Target, bacterial holo-[acyl-carrier-protein] synthase: MEIFVGNDIIEVSRIANLIENVKFLHRVFSDAEIEYCEDKANKAQNYAARFAAKEAVFKALSSKLESNYSINWKDISIEKDDNGRPIIVLYNHSEIFDNYRFDVSLSHVSDYAVANVVMYSKN

Starting binder, an 80-residue minibinder: SKTMDEVLVDLVKALNGYPDEVFDIILMAVFSGDLSEEELEELKQLARENSGGDEEMAQEVIKALEEIKRIQDAERALQQ

Modelled complex:
């Protein structure tokens, strides 16, 4: 079994400023993420946590993926399972799910968001 | 002088006029870590080549990228 880790921390204010740009919002976040985050009183923290998770996925993937995998920001979607736990959904990249699983943990405080991602082989 | 957050807002605003693929490439490079001089020059060239002849738009992206590099370098120097 191969195991890879990605970690990221980001300032909430940075993401709060960037999501005011409509193109940034829609190029970086999936429709599901936008729907979830716009419904929250602390939406900037929720967006920042999801951005950190996408960065963490890129870091975990960097040791295994060739540059010809065109994984875009919004293809990595942080959604919720039936128990409200965060999960990673990869759109348009089913080959990655053929070989790997992803788990994620999110945390945020007023000024910062943190994500930890574990990518591991199915075998 | 501008903060990193203000420069990132300027960059993303200037990138609005670019093809989606170019927007994604430049954004990903900026967020993946501190830019090397070589990476900076590559991104500046990408901005020029994909401006569709809009020199002012290309210069706005280039200015933002140079300021990001300057801020990154200044922060690194303070860390010793």
């Amino acid at each position: 079994m191969e195991i890879f880790v990605g970690n990221d921390i980001i300032e909430v204010s940075r993401i709060a400023n960037l999501i005011e740009n409509v193109k940034f919002l829609h190029r970086v976040f999936s429709d599901a993420e936008i729907e979830y985050c716009e419904d929250k009183a602390n939406k900037a923290q929720n967006y920042a946590a999801r951005f950190a998770a996408k960065e963490a996925v890129f870091k975990a993937l960097s040791s295994k993926l060739e540059s010809n995998y065109s994984i875009n920001w919004k293809d990595i979607s942080i959604e919720k399972d039936d128990n409200g736990r965060p999960i990673i959904v990869l759109y348009n990249h089913s080959e990655i799910f053929d070989n790997y699983r992803f788990d994620v943990s999110l945390s945020h405080v007023s000024d910062y968001a943190v994500a930890n991602v574990v990518m591991y082989s199915k075998n | 002088s501008k903060t990193m957050d203000e420069v990132l807002v300027d960059l993303v605003k200037a990138l609005n006029g670019y093809p989606d693929e170019v927007f994604d490439i430049i954004l990903m490079a900026v967020f993946s870590g501190d830019l090397s001089e070589e990476e900076l020059e590559e991104l500046k060239q990408l901005a020029r080549e994909n401006s569709g002849g809009d020199e002012e738009m290309a210069q706005e992206v280039i200015k933002a990228l140079e300021e990001i590099k300057r801020i990154q370098d200044a922060e690194r120097a303070l860390q010793q």

The site is mostly helical. The binder's first helix lies along target Arg14, Asn17, Leu18 and Asn21, while its second covers target Phe24, Phe51, Phe58 and Trp73 and forms salt bridges with target Lys23 and Arg27. All structures and binding effects here are computed, not measured. Each design mutates the template, meaning the best binder so far.

## Design 1

Changing leucine 8 to histidine and leucine 15 to methionine is predicted to leave the binder far less able to bind. In the first helix, Leu8 rests against target Arg14 and Leu15 grazes target Lys23. Histidine may suit the arginine's hydrocarbon stem poorly, but no reliable pose emerges to show this.

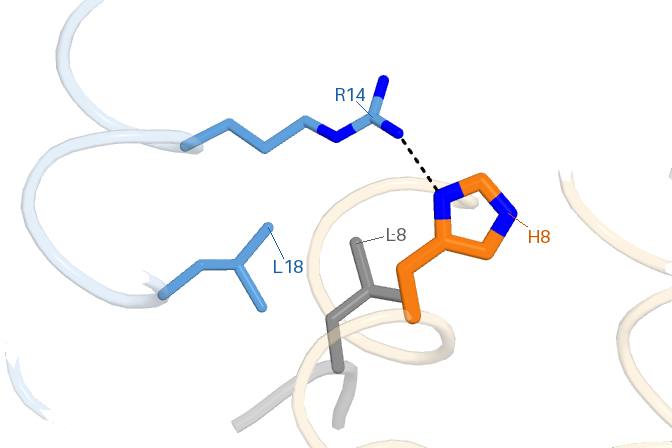
Leucine 8 to histidine near target Arg14 and Leu18, with the old side chain gray, the new one orange and target residues blue. Each close-up shows one of several predicted models, with close polar atoms joined by dashes; a bond that most other predictions lack is treated as absent in the text.

## Design 2

Aspartate 24 to asparagine with phenylalanine 31 to tyrosine: a probable improvement. In the second helix, position 24 trades its salt bridge with target Arg27 for a hydrogen bond to target Asn72 and contact with Trp73. Tyr31 keeps target Phi51's neighborhood covered by an aromatic ring, which now meets Ile10 instead of Leu18. Either mutation could be responsible, and both enter the template.

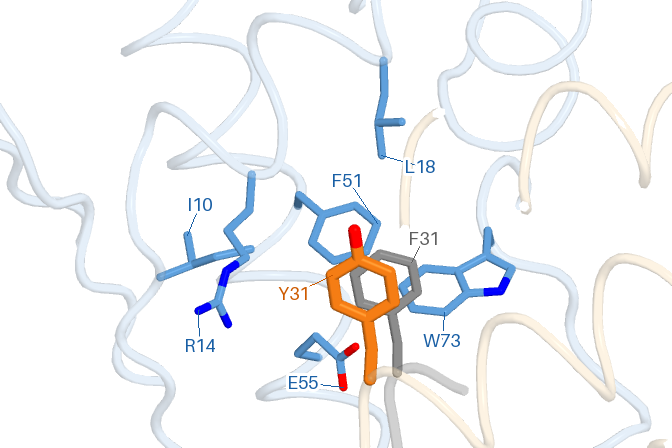
Phenylalanine 31 to tyrosine among target Ile10, Arg14, Leu18, Phe51, Glu55 and Trp73.

## Design 3

Modeling suggests that phenylalanine 23 to asparagine with leucine 27 to glutamate greatly loosens binding. These second-helix residues cover target Phe24, with Phe23 also reaching target Val28 and Leu27 reaching target Phe51 and Trp73. No dependable pose forms, plausibly because polar groups are costly to bury there.

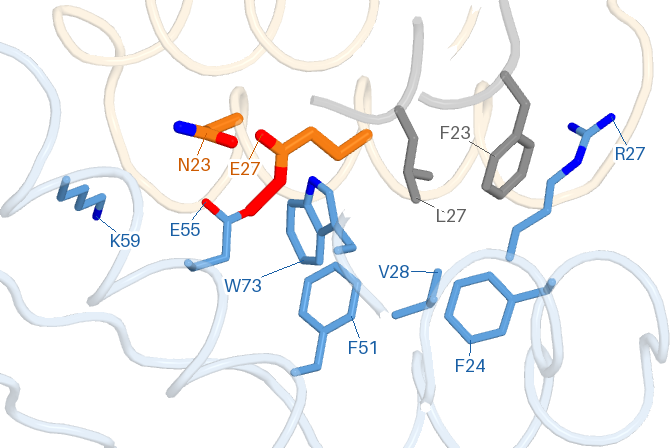
Phenylalanine 23 to asparagine and leucine 27 to glutamate, with target Phe24, Val28, Phe51 and Trp73.

## Design 4

Asparagine 16 to aspartate gives essentially no change in predicted affinity. Both similarly shaped residues, late in the first helix, hydrogen-bond to target Asn21 and make a backbone hydrogen bond with target Lys23. The added charge finds no salt bridge, and the template stays.

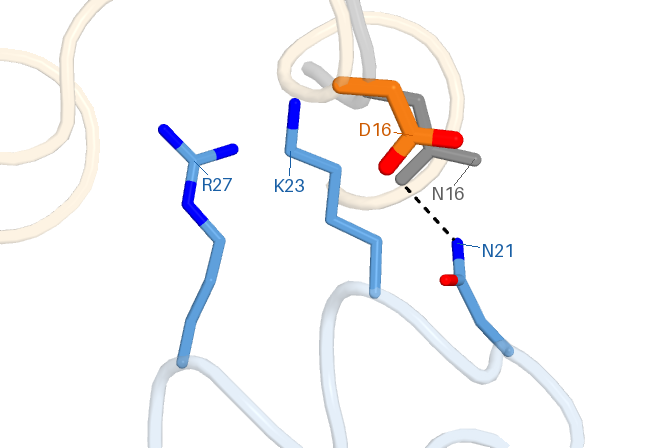
Asparagine 16 to aspartate beside target Asn21, Lys23 and Arg27.

## Design 5

The computed call for serine 32 to arginine is a gain. Ser32, in the second helix, has no lasting contact, whereas the longer arginine just reaches target Glu55 and Phe58. Binder Tyr31 also gains a hydrogen bond to target Asp8. Positive charge near these acids may help, and Arg32 joins the template.

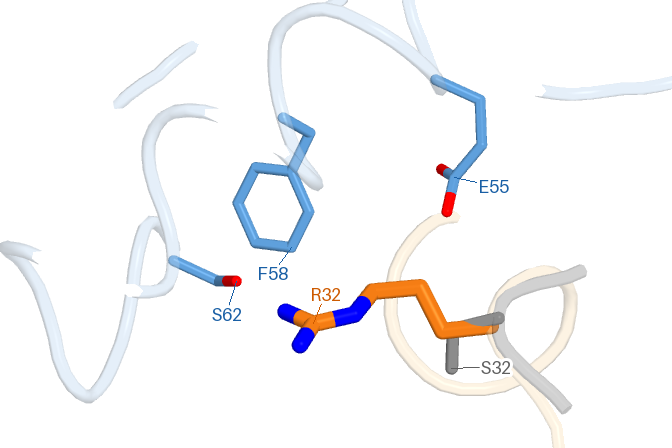
Serine 32 to arginine near target Glu55, Phe58 and Ser62.

## Design 6

For phenylalanine 23 to glutamate with leucine 27 to histidine, the prediction is strongly unfavorable. The template's Phe23 sits on target Phe24, Arg27 and Val28, and its Leu27 on target Trp73. Polar replacements again yield no credible pose, suggesting this patch needs nonpolar cover.

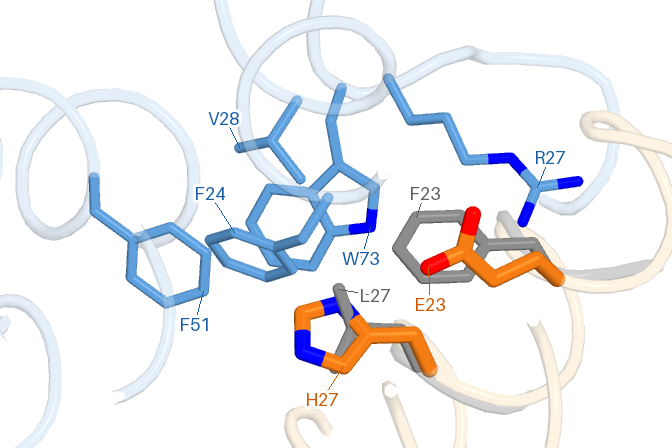
Phenylalanine 23 to glutamate and leucine 27 to histidine, laid onto the earlier pose beside target Phe24, Arg27, Val28 and Trp73.

## Design 7

With phenylalanine 23 to arginine and isoleucine 25 to methionine, the binder is expected to bind far less well. It docks differently: Arg23 leaves the target's Phe24 patch to pair with Glu55, near the like-charged Lys59, and position 25 moves from the fringe of target Tyr69 to Arg14. The new salt bridge apparently cannot replace the aromatic packing.

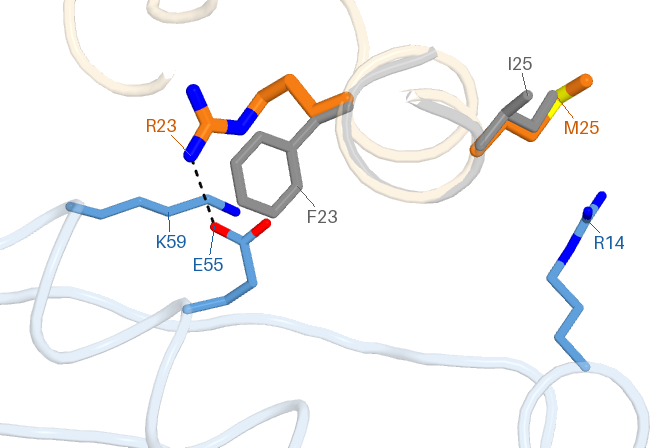
Phenylalanine 23 to arginine and isoleucine 25 to methionine, with the old binder laid onto the new pose near target Arg14, Glu55 and Lys59.

## Design 8

Tyrosine 31 to arginine: probably a severe impairment. Tyr31 hydrogen-bonds to target Asp8 and nestles against Ile10, Phe51 and Trp73. Arginine instead pairs with target Glu55 and lies on Phe58. The pose shifts, and binder Asp5 loses its salt bridge with target Arg14. This pocket seems to prefer a ring to a flexible, charged chain.

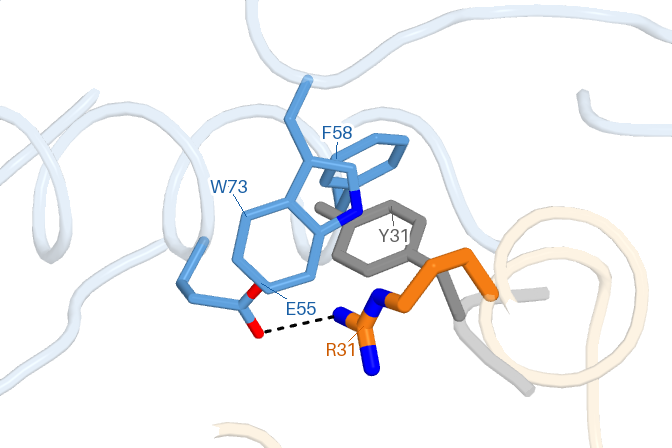
Tyrosine 31 to arginine, with the old binder laid onto the new pose beside target Glu55, Phe58 and Trp73.

## Design 9

The modeled complex suggests that aspartate 5 to glutamine with isoleucine 25 to valine weakens binding sharply. Early in the first helix, Gln5 gives up the salt bridge with target Arg14 and contacts Ser13. Val25 rests on target Tyr69, which isoleucine only brushes. Lost negative charge may be the cause, though neither mutation is tested alone.

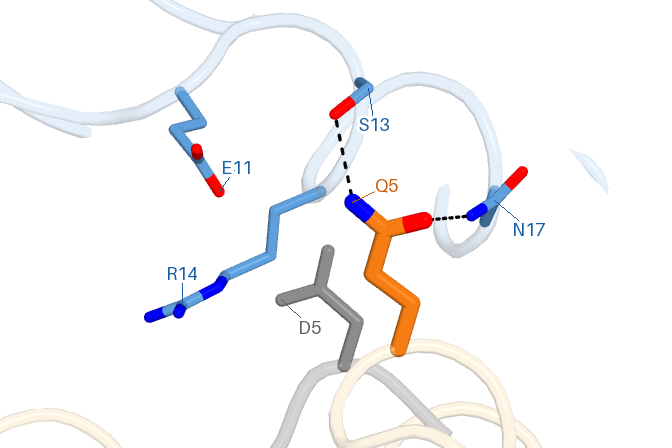
Aspartate 5 to glutamine near target Glu11, Ser13, Arg14 and Asn17.

## Design 10

Asparagine 16 to aspartate with asparagine 24 to glutamine brings a gain in predicted affinity. Asp16 keeps the same contacts and is neutral alone in design 4, which points to Gln24. Where asparagine hydrogen-bonds to target Asn72, the longer glutamine reaches the backbone of target Ile71 and Trp73. Binder Phe23 also gains contact with target Trp73, and binder Arg32 forms a salt bridge with target Glu55. Both mutations carry forward.

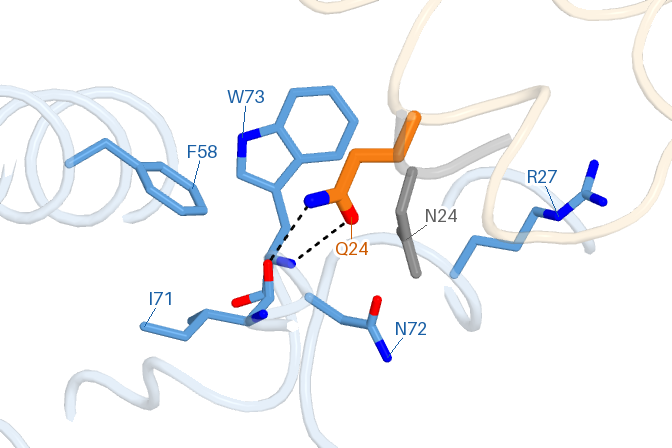
Asparagine 24 to glutamine with target Ile71, Asn72 and Trp73.

## Design 11

The predicted call for leucine 27 to methionine with tyrosine 31 to phenylalanine is no real change. Met27 keeps target Trp73 but loses Phe24. Phe31 cannot hydrogen-bond to target Asp8, but touches Arg14, Leu18 and Trp73 as well as Ile10 and Phe51. Extra packing may offset the lost polar contacts, including binder Arg32's salt bridge. The template stays.

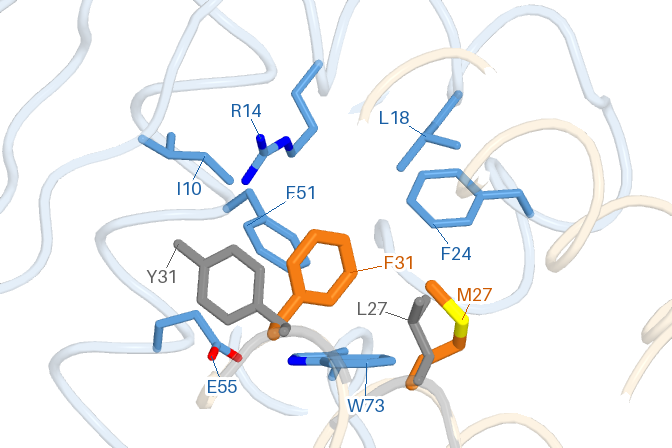
Leucine 27 to methionine and tyrosine 31 to phenylalanine among target Ile10, Leu18, Phe24, Phe51 and Trp73.

## Design 12

Methionine 4 to glutamate with aspartate 5 to glutamate comes out neutral in the prediction, so the template stands. Position 4 loses only a glancing contact with target Arg14. Glu5 keeps the hydrogen bond to target Ser13 but not the Arg14 salt bridge. Given design 9, negative charge here may matter more than that specific pairing.

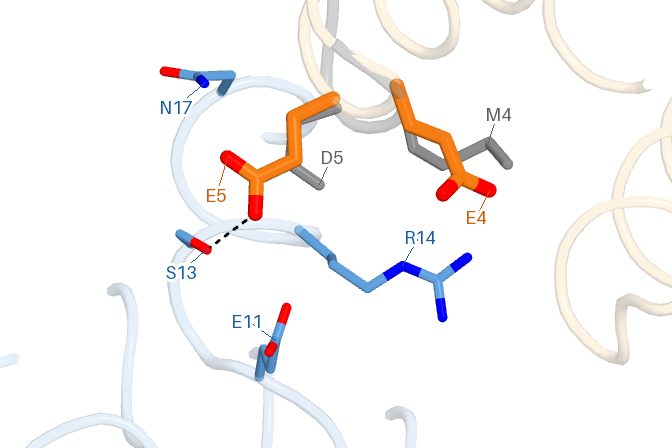
Methionine 4 and aspartate 5 to glutamate near target Glu11, Ser13, Arg14 and Asn17.

## Design 13

Phenylalanine 23 to tyrosine with arginine 32 to lysine is expected to leave the binder less able to bind. Tyr23 keeps target Phe24 and Arg27 but loses Val28 and Trp73, perhaps because its hydroxyl fits poorly. The shorter Lys32 no longer pairs with target Glu55. Either could contribute.

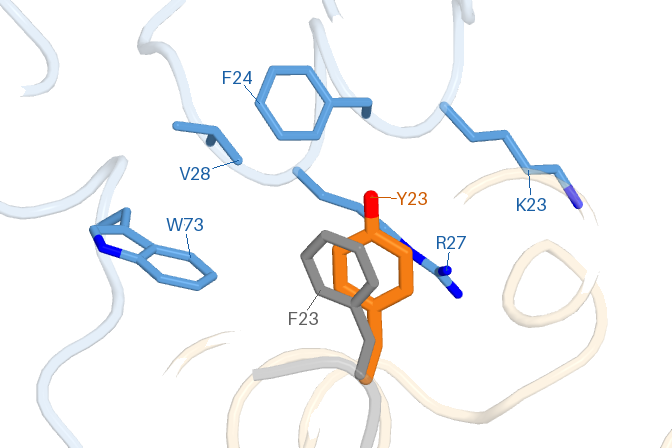
Phenylalanine 23 to tyrosine beside target Phe24, Arg27, Val28 and Trp73.

## Design 14

Leucine 27 to valine with tyrosine 31 to alanine: a probable impairment. Val27 touches target Trp73 but not Phe24, while Ala31 gives up all of tyrosine's contacts. The smaller side chains likely leave the hydrophobic surface underfilled.

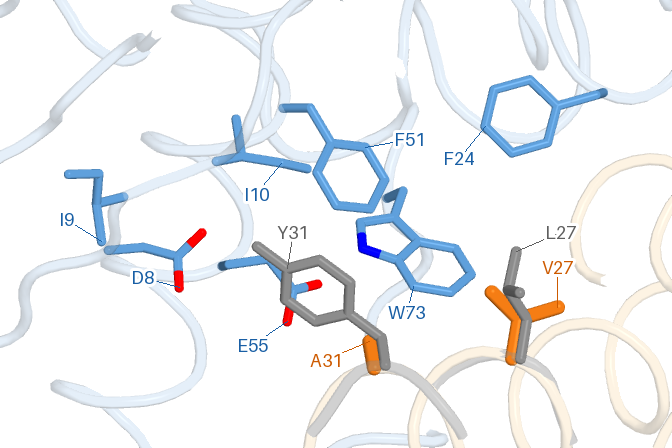
Leucine 27 to valine and tyrosine 31 to alanine with target Asp8, Ile10, Phe24, Phe51 and Trp73.

## Design 15

Modeling suggests that valine 12 to alanine with tyrosine 18 to tryptophan loosens binding. Val12, in the first helix, sits against target Leu18, Asn21 and Phe24, which alanine scarcely reaches. In the binder's loop, Trp18 preserves the backbone hydrogen bond with target Arg27, so lost packing at position 12 is the likelier cause.

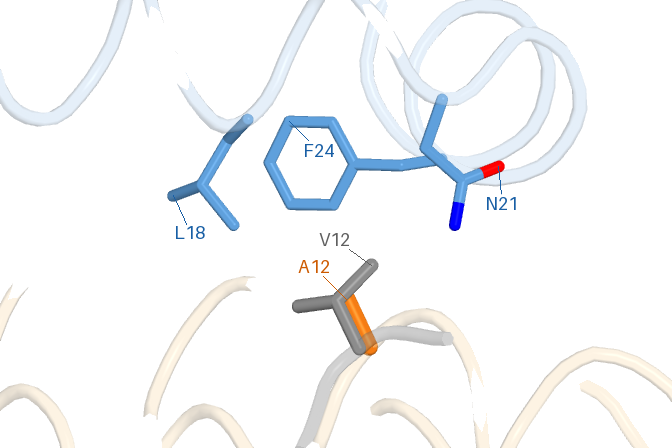
Valine 12 to alanine near target Leu18, Asn21 and Phe24.

## Design 16

Aspartate 20 to tyrosine with phenylalanine 23 to leucine gives a large loss in predicted affinity. Early in the second helix, Tyr20 replaces the salt bridge to target Arg27 with packing and a hydrogen bond to the target's Trp73 backbone. Leu23 retains only target Arg27, losing Phe24, Val28 and Trp73. Hydrophobicity alone may not suffice at position 23, though the lost salt bridge could also matter.

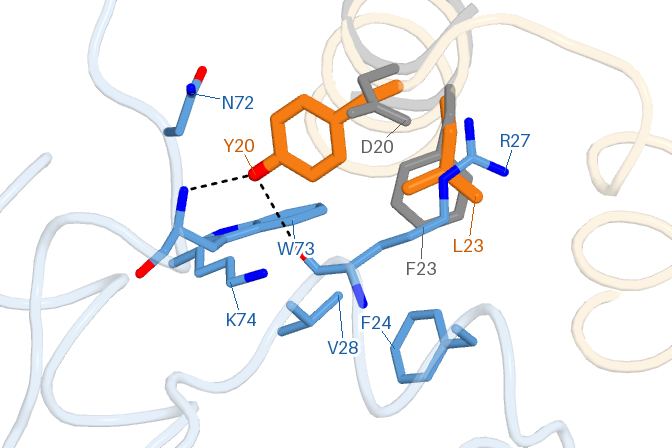
Aspartate 20 to tyrosine and phenylalanine 23 to leucine with target Phe24, Arg27, Val28, Asn72 and Trp73.

## What the target wants

The best binder is design 10, carrying Asp16, Gln24, Tyr31 and Arg32, and it is predicted to bind far better than the start.

Final sequence: SKTMDEVLVDLVKALDGYPDEVFQIILMAVYRGDLSEEELEELKQLARENSGGDEEMAQEVIKALEEIKRIQDAERALQQ

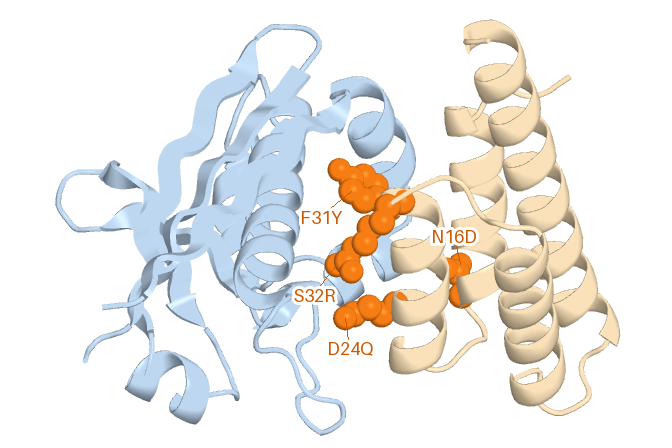
The final complex, with the target pale blue, the binder pale orange and side chains that differ from the start as orange spheres.

The predictions favor a hydrophobic core on the binder's second helix: phenylalanine at 23 over target Phe24, Val28 and Trp73, leucine or methionine at 27, and tyrosine or phenylalanine at 31 against target Ile10 and Phe51. Binder Val12 and Leu8 extend the packing along the first helix.

Around that core, they favor glutamine at 24 for the target's loop backbone, arginine at 32 near target Glu55, an acid at 5 near target Arg14, and keeping aspartate at 20 opposite target Arg27. Position 16 accepts asparagine or aspartate.

They disfavor charged or strongly polar residues in the core, even when a new salt bridge forms, and smaller side chains at 12, 27 and 31, although most of this evidence comes from paired mutations.